Researcher: Let's set out the pair first. The target is UPF0102 protein CL831_04130 from Bacteroidota, possibly one domain of it: MKMTSSETGRRGELFAEKYLQSIGFKIIDKNWRWRKCEIDIVAIHNGMVVFLEVKTRGSRAIDEGVVVKQGQRQRIVVAASAYLAMKVTGNIECRFDVVRVRMSKGGWRLDHIQDVFEGASI
The binder is a 64-residue minibinder, and the starting design reads: MDEEIRRRAQDVASRFSSGASEEDLDELFRIIREAYEKYAKDFKELTIEFKKDEDGEASFSISV

In silico complex, binder last:
């Protein structure tokens, strides 16, 4: 029986969270929103703040070839800057990661792309 | 290094042919953590894939 698009998305998000936790990420916020900007996951790993976008869709809904769209990038950077200013004390390094999860009847695939905004300063 | 991690991952995946137990999933994530810890500093993208073919044969891969 096929899962609905909504069920696939929710299961994908939970799978991404379990993955991150299992590899030592400490999730400290989810779906953090500031004005019109949002961050799916904020985590701590090895003393670094990691901002993550989780891409979850049915087996055919993942936007291939584009990891983070330009408009989404701007939203993430704005939200991350606000998060650091409001919620994090001291100078701490940060990076932006993407986790893509594709789930289907025949299996699953997870891609963890690290530091997708290489060279970005906050 | 990598052959041992791949071999262990494939062994766990082969047990998924009859359904994954909670213990099998825990072992799989432990293997994934080992791969992440060994290669996270040196890679841009980590890919993990689990597939079951029509005959029920399961395969698992970790690549960087």
């Amino acid at each position: 029986m096929k899962m609905t698009s909504s069920e696939t998305g929710r299961r994908g998000e939970l799978f991404a969270e379990k993955y991150l936790q299992s590899i030592g990420f400490k999730i400290i916020d989810k779906n953090w929103r500031w004005r019109k900007c949002e961050i799916d996951i904020v985590a701590i790993h090895n003393g670094m703040v990691v901002f993550l976008e989780v891409k979850t869709r049915g087996s055919r809904a993942i936007d291939e070839g584009v990891v983070v769209k330009q408009g989404q990038r701007q939203r993430i950077v704005v939200a991350a800057s606000a998060y650091l200013a409001m919620k994090v004390t001291g100078n701490i390094e940060c990076r932006f990661d993407v986790v893509r999860v594709r789930m289907s009847k025949g299996g699953w695939r997870l891609d963890h792309i690290q530091d997708v905004f290489e060279g970005a300063s906050i | 290094m990598d052959e041992e991690i791949r071999r262990r991952a494939q062994d766990v995946a082969s047990r998924f042919s009859s359904g994954a137990s909670e213990e099998d999933l825990d072992e799989l994530f432990r293997i994934i953590r080992e791969a992440y810890e060994k290669y996270a500093k040196d890679f841009k993208e980590l890919t993990i894939e689990f597939k079951k073919d029509e005959d029920g044969e399961a395969s698992f891969s970790i690549s960087v």
How does it sit?

Modeller: It makes two kinds of contact. The binder's second helix lies on a target helix: L28, F29, I32, R33 and Y36 face a patch that includes the target's F15, K18, Y19, S22 and I23. The binder's first strand pairs with the target strand running from G107 to Q114, through backbone hydrogen bonds from K44, L46, I48, F50 and K52. Between the two, the target's W108 is a broad greasy surface touched by L28, I48, F50 and F60. Keep in mind that these structures and outcomes are all computed predictions; no assay stands behind them.

Researcher: Start with F29L+I48Q. F29 packs against the target's F15, K18, Y19 and S22; I48 packs on Y19 and W108 and pairs with L110 through the backbone. Real talk, is F29L+I48Q bad news for binding?

Modeller: Yes, binding is predicted to suffer, and by a large margin. The incumbent stays. The model can't place this variant reliably, so there are no new contacts to read. One likely factor is Q48, which puts a polar side chain where a greasy one met Y19 and W108, but the two mutations can't be separated.

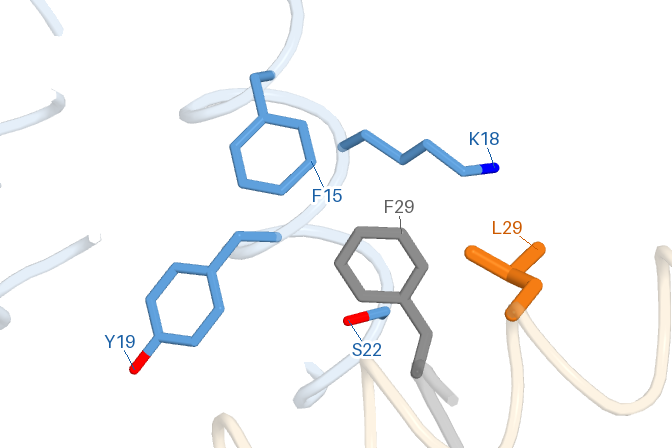
F29L, with the old side chain in gray, the new one in orange and the target's F15, K18, Y19 and S22 in blue, laid onto the earlier design's pose. Each close-up shows one of several predicted models, with close polar atoms joined by dashes; some don't hold up in repeat predictions, and the text doesn't count them.

Researcher: Next, I32K+E45R. I32 packs on the target's Y19. E45 packs on I113 and sits near D111, which carries the same negative charge. Indicate whether I32K+E45R raises, lowers, or preserves binding to the target.

Modeller: Lowers it, according to the predictions, and heavily. The incumbent stays. Again the pose is too uncertain to give contacts. On charge alone, R45 ought to suit D111, so a plausible cost is K32, a charged group set against the ring of Y19.

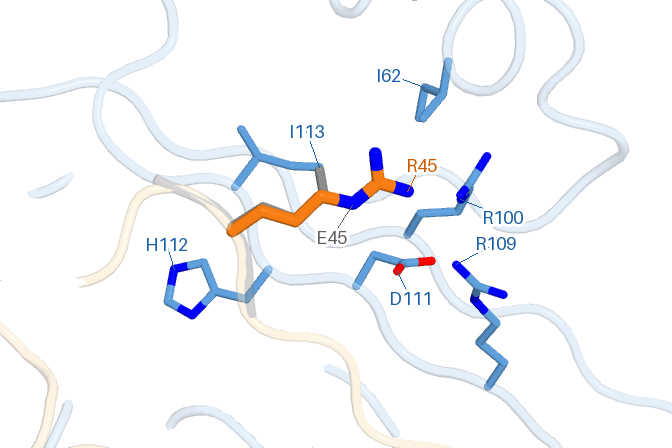
E45R beside the target's I62, R100, R109, D111, H112 and I113.

Researcher: Now F29I+K44Y. F29 holds the same four helix residues. K44 pairs with the target's Q114 through the backbone, while its side chain hydrogen-bonds to the backbone of Q114 and D115 and forms a salt bridge with E118. Is the F29I+K44Y variant a poorer binder of the target than the incumbent?

Modeller: Yes, a poorer binder, by prediction, and the incumbent stays. I29 keeps only S22. Y44 retains the backbone pairing and packs on I113, but tyrosine has no positive charge to offer E118, which probably costs something. L28 also loses W108, and F50 loses G107.

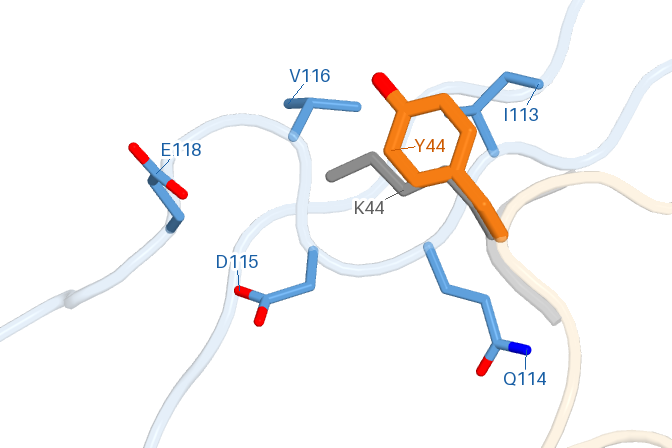
K44Y beside the target's I113, Q114, D115, V116 and E118.

Researcher: Then R33K+L46M. R33 packs on the target's I23, and L46 pairs with H112 through the backbone. Statement: R33K+L46M would impair recognition of the target. True?

Modeller: Not true; recognition is expected to hold about steady. With no gain, the incumbent stays. K33 moves its packing to S22, while M46 keeps the H112 pairing and adds contact with Y19. Both swaps preserve character, one positive charge for another and one greasy chain for another, which likely explains the small effect.

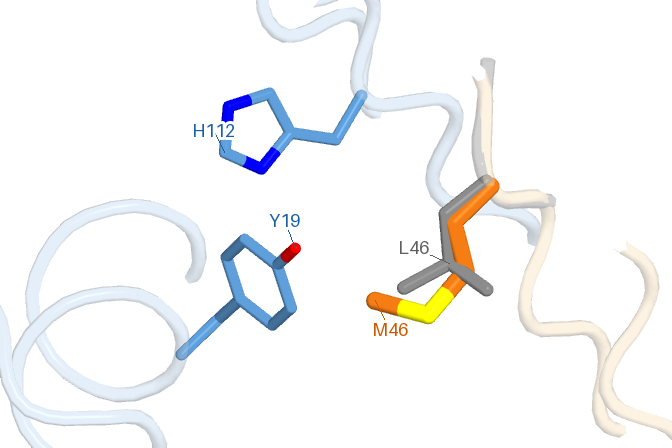
L46M beside the target's Y19 and H112.

Researcher: F29I returns with a different partner: F29I+T47F. T47 packs on the target's R109 and hydrogen-bonds to D111. Does the F29I+T47F variant retain less affinity for the target than the incumbent?

Modeller: No, it retains about the same, as modelled, and the incumbent stays. I29 holds F15, K18 and Y19 this time, losing only S22. F47 gives up R109 and the hydrogen bond, and packs on D111 instead. Elsewhere, I48 loses W108 while the binder's F16 and A20 reach it, so gains and losses may simply offset each other.

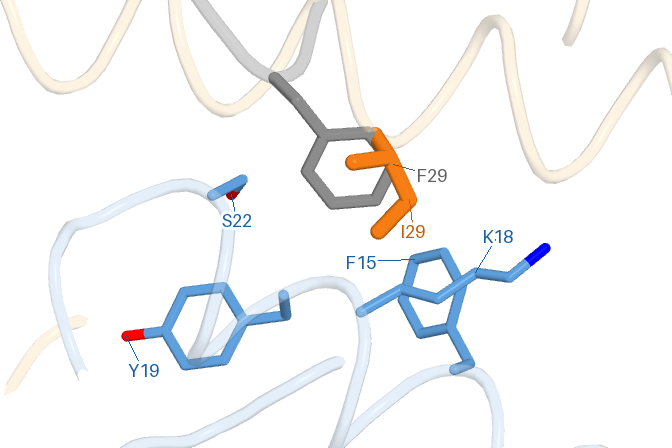
F29I beside the target's F15, K18, Y19 and S22.

Researcher: Same two positions, different residues: F29T+T47Y, replacing the same F29 packing and the same T47 contacts with R109 and D111. Rate F29T+T47Y as positive, negative, or null for affinity.

Modeller: Negative, most likely, and strongly so in the predictions. The incumbent stays. No dependable pose comes back, so contacts can't settle the matter. Threonine is small and partly polar, a weak substitute for a phenyl ring on a greasy patch, and that may be much of the loss.

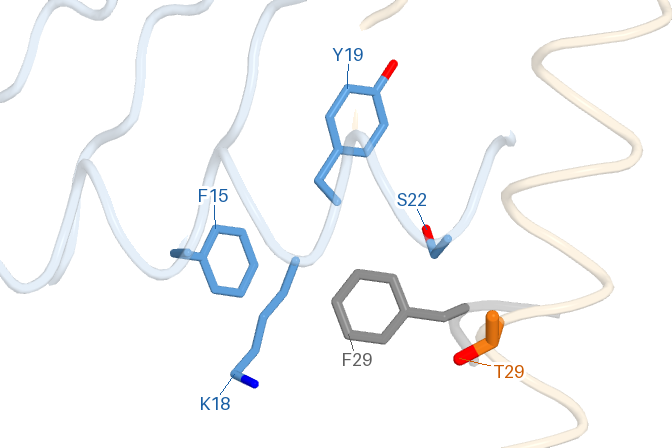
F29T beside the target's F15, K18, Y19 and S22.

Researcher: What about D26I+Y36N? D26 only grazes the target's K18. Y36 packs on I23, F25 and H45 and hydrogen-bonds to Q114. Real talk, is D26I+Y36N bad news for binding?

Modeller: Yes, binding is predicted to suffer plainly, and the incumbent stays. Neither I26 nor N36 keeps a lasting contact with the target. Asparagine is short and has no ring, so losing the tyrosine's packing is the likelier cause.

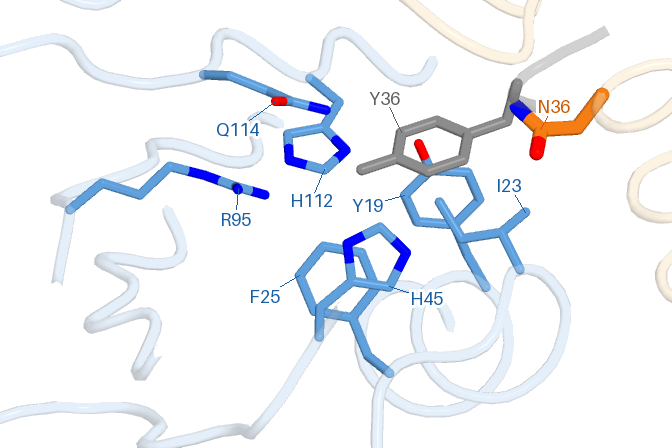
Y36N beside the target's Y19, I23, F25, H45, R95, H112 and Q114.

Researcher: Now the first helix, with E4D+A9G. Neither E4 nor A9 has a steady contact with the target. Indicate whether E4D+A9G raises, lowers, or preserves binding to the target.

Modeller: Raises it, the predictions say, so this variant becomes the incumbent. D4 and G9 don't touch the target either. The one contact gained is R33 packing on S22, which hardly accounts for the result, and the source of the gain stays unexplained.

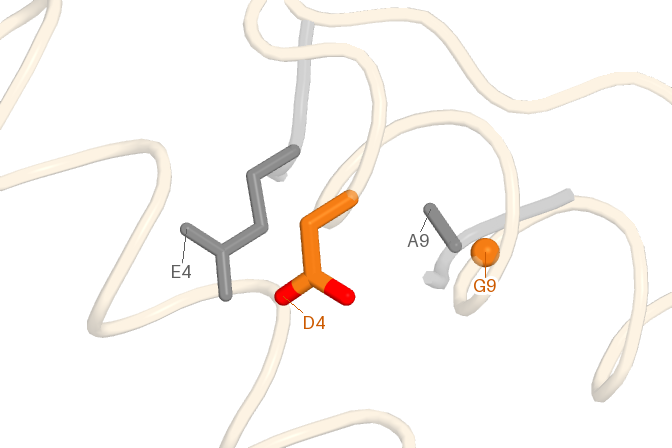
E4D and A9G, with the old binder laid onto the new pose and no target residue close enough to be drawn.

Researcher: On that background, F16H+F29W. F16 packs on the target's W108, and F29 covers F15, K18, Y19 and S22. Is the F16H+F29W variant a poorer binder of the target than the incumbent?

Modeller: No, a roughly equivalent binder, by prediction; the incumbent stays. H16 loses touch with the target, but W29 keeps all four of the phenylalanine's contacts. Tryptophan is also large, greasy and aromatic, which probably helps it stand in.

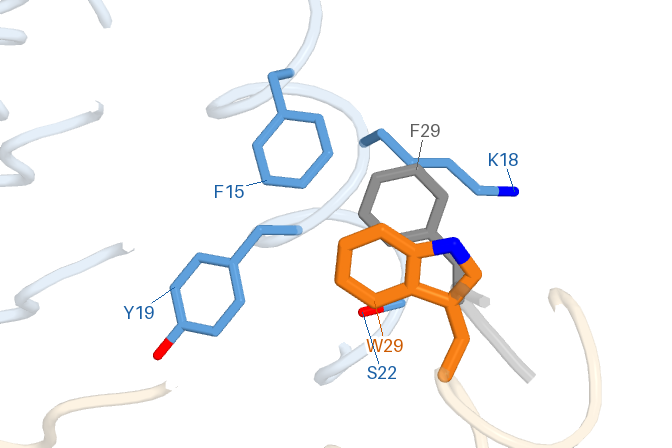
F29W beside the target's F15, K18, Y19 and S22.

Researcher: S18E+L46V next. S18 has no steady contact with the target; L46 packs on Y19 and pairs with H112 through the backbone. Statement: S18E+L46V would impair recognition of the target. True?

Modeller: Not true; recognition is predicted to improve, and this variant becomes the incumbent. E18 still makes no steady contact. V46 keeps the H112 pairing and packs on H112 rather than Y19. Y36 also regains its hydrogen bond to Q114, which may contribute, though nothing shows which mutation matters.

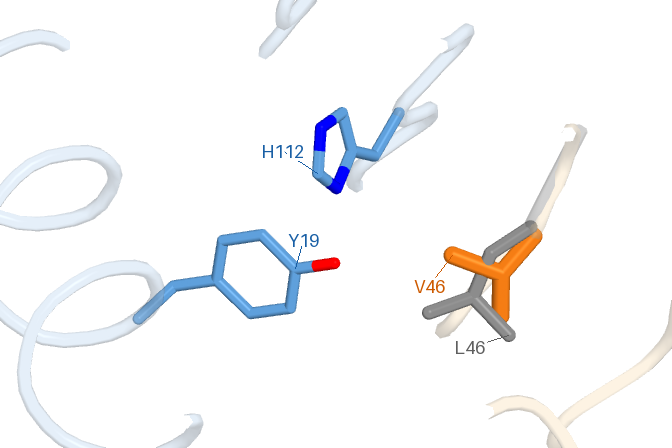
L46V beside the target's Y19 and H112.

Researcher: Now I32V+D55N. I32 packs on the target's Y19 and W108, and D55 has no steady contact. Does the I32V+D55N variant retain less affinity for the target than the incumbent?

Modeller: No, it's expected to retain about the same, and the incumbent stays. V32 keeps Y19 but drops W108; N55 remains clear of the target. Valine is smaller yet still greasy, which likely limits the cost.

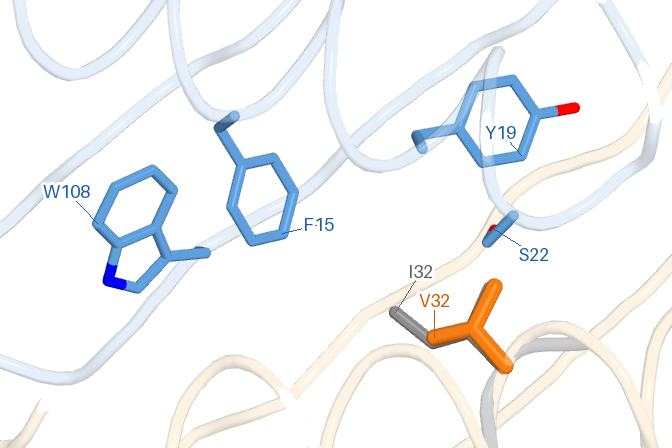
I32V beside the target's F15, Y19, S22 and W108.

Researcher: Try a bigger ring with Y36W+I48T. Y36 packs on the target's I23 and hydrogen-bonds to Q114. I48 packs on Y19 and W108 and pairs with L110. Rate Y36W+I48T as positive, negative, or null for affinity.

Modeller: Negative, most likely, with a large predicted drop. The incumbent stays. W36 packs on I23, H112 and Q114, and the backbones of K41 and F43 gain hydrogen bonds to Q114. T48 keeps W108 and the L110 pairing but loses Y19. Threonine is smaller and more polar than isoleucine, so that lost greasy contact may count, although W36 could share the blame.

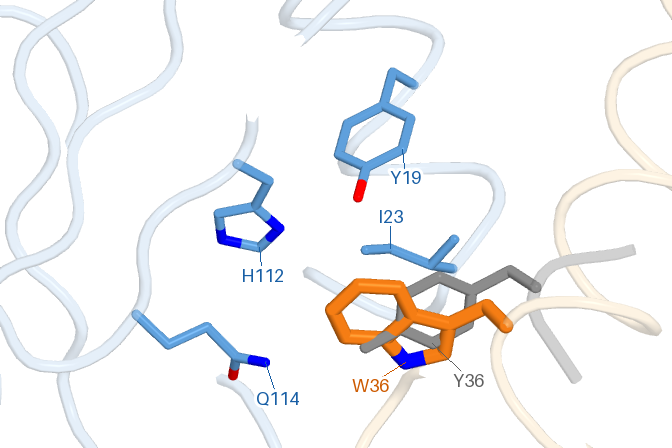
Y36W beside the target's Y19, I23, H112 and Q114.

Researcher: I32V again, now as I32V+K41P. I32 touches Y19 and W108 as before, and K41 has no steady contact with the target. Real talk, is I32V+K41P bad news for binding?

Modeller: Yes, binding is predicted to suffer badly, and the incumbent stays. V32 holds Y19, P41 touches nothing, and the binder's E22 and D26 even gain salt bridges with the target's K18. Y36 does lose its hydrogen bond to Q114. As I32V looks neutral beside D55N, suspicion falls on K41P; proline restricts the backbone, which may disturb the binder's own shape.

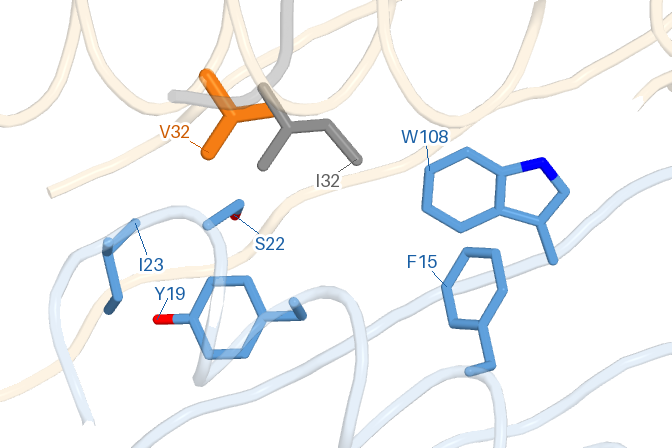
I32V beside the target's F15, Y19, S22, I23 and W108.

Researcher: Then L28V+E49V. L28 packs on the target's F15 and W108, and E49 packs on R109. Indicate whether L28V+E49V raises, lowers, or preserves binding to the target.

Modeller: Preserves it, more or less, in the predictions, and the incumbent stays. V28 keeps F15 but loses W108, which F16 now reaches. V49 still packs on R109, so a negative charge there doesn't seem essential.

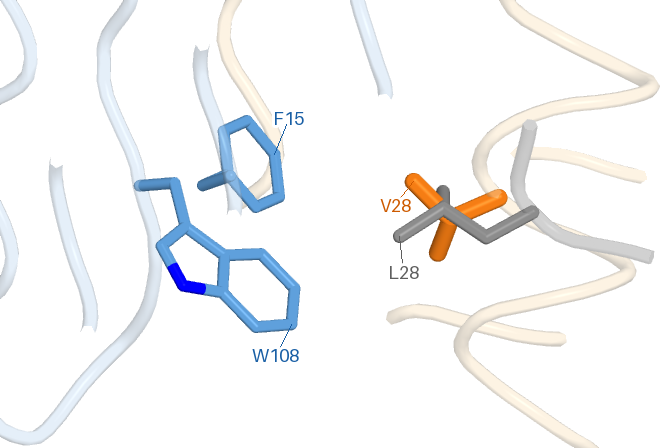
L28V beside the target's F15 and W108.

Researcher: F29L comes back as F29L+V46I. F29 covers its usual four residues, and V46 pairs with H112 and packs on it. Is the F29L+V46I variant a poorer binder of the target than the incumbent?

Modeller: Yes, a much poorer binder, by prediction; the incumbent stays. L29 keeps K18 and S22 but loses F15 and Y19. I46 retains only the backbone pairing, and Y36 loses its hydrogen bond to Q114. Leucine lacks the aromatic ring that met F15 and Y19, a likely part of the loss.

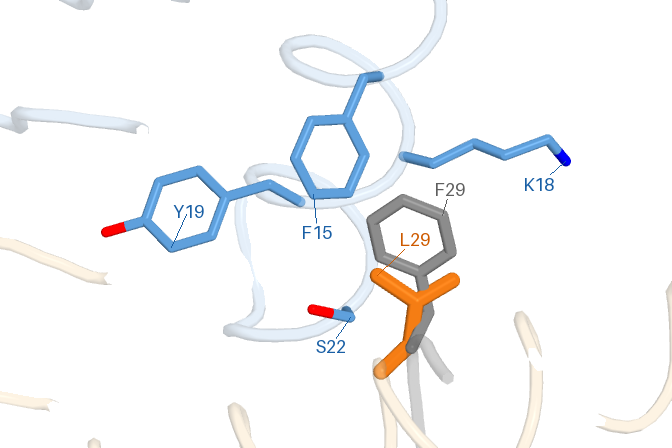
F29L beside the target's F15, K18, Y19 and S22.

Researcher: Two neighbours on the strand: E49R+F50Y. E49 packs on the target's R109; F50 packs on G107 and W108 and pairs with W108 through the backbone. Statement: E49R+F50Y would impair recognition of the target. True?

Modeller: True, recognition is predicted to be impaired, and severely. The incumbent stays. Y50 keeps every contact F50 had. R49 still packs on R109, but now two positive charges sit close together, and that repulsion is the likelier problem.

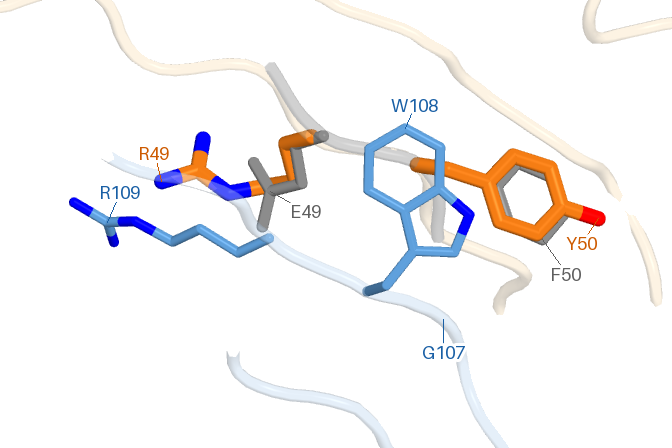
E49R and F50Y beside the target's G107, W108 and R109.

Researcher: And I32V+R33Q? I32 packs on the target's Y19 and W108, R33 on S22. Does the I32V+R33Q variant retain less affinity for the target than the incumbent?

Modeller: No, it retains about the same, as computed, and the incumbent stays. V32 keeps Y19, Q33 keeps S22, and F16 picks up F15 and W108 while L28 loses F15. Glutamine is polar and long enough to hold the same contact, so the arginine's charge is probably not critical.

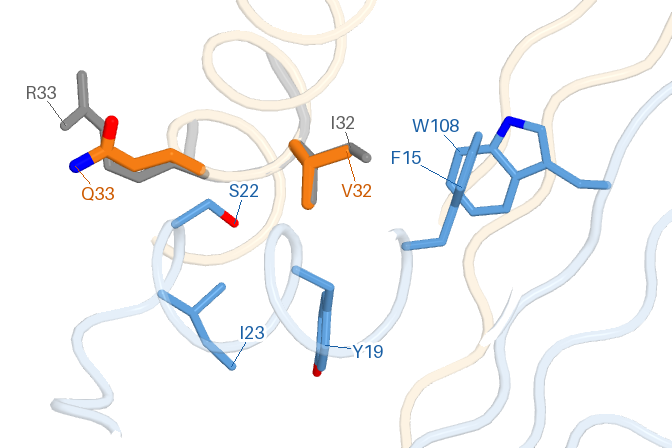
I32V and R33Q beside the target's F15, Y19, S22, I23 and W108.

Researcher: F43N+K52R, then. F43 makes only slight contact with the target's Q114, and K52 pairs with G106 through the backbone. Rate F43N+K52R as positive, negative, or null for affinity.

Modeller: Negative, most likely, and by a wide predicted margin. The incumbent stays. The contacts don't explain it well: N43 gains a backbone hydrogen bond to Q114, R52 keeps the G106 pairing, and K44 gains a hydrogen bond to the backbone of D115. E45 does end up near the like-charged D111, which may hurt a little.

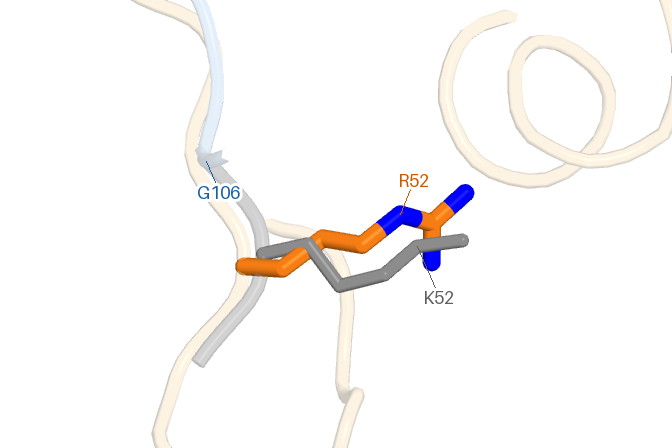
K52R beside the target's G106.

Researcher: So which design stands at the end?

Modeller: The incumbent carrying E4D+A9G and S18E+L46V. It is predicted to bind far better than the starting design, with a confidently modelled interface. Its sequence is: MDEDIRRRGQDVASRFSEGASEEDLDELFRIIREAYEKYAKDFKEVTIEFKKDEDGEASFSISV

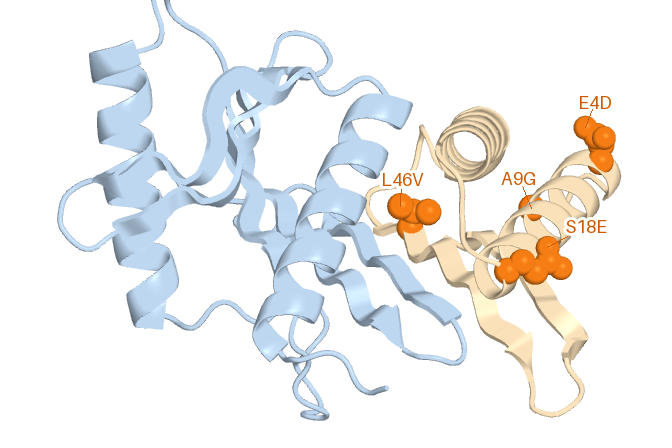
The whole final complex, target in pale blue and binder in pale orange, with the side chains that differ from the start as orange spheres.

Researcher: What does this target want from a binder?

Modeller: The predictions favor a greasy helix face plus a well-paired strand. On the helix, position 29 wants a large hydrophobic side chain: phenylalanine serves, tryptophan holds, isoleucine gives mixed results, and leucine and threonine appear only in variants that fall far behind. Positions 28 and 32 want greasy residues, and valine is tolerated at both; lysine at 32 is a poor bet. Position 33 accepts arginine, lysine or glutamine. Tyrosine is the safest choice at 36, since asparagine and tryptophan both sit in losing pairs.

On the strand, the backbone pairing from 44 to 52 needs preserving, but it isn't enough alone, because several losing variants keep it. Position 48 favors isoleucine over polar replacements. Valine does well at 46, where methionine is also tolerated. Lysine at 44 suits the target's E118. Position 49 takes glutamate or valine, but arginine there faces the target's R109.

Avoid proline at 41, the clearest warning here, because its partner I32V is neutral in two other pairs. Treat most other verdicts as shared between paired mutations. And don't ignore residues away from the interface: E4D+A9G is predicted to help without touching the target, for reasons the contacts don't reveal.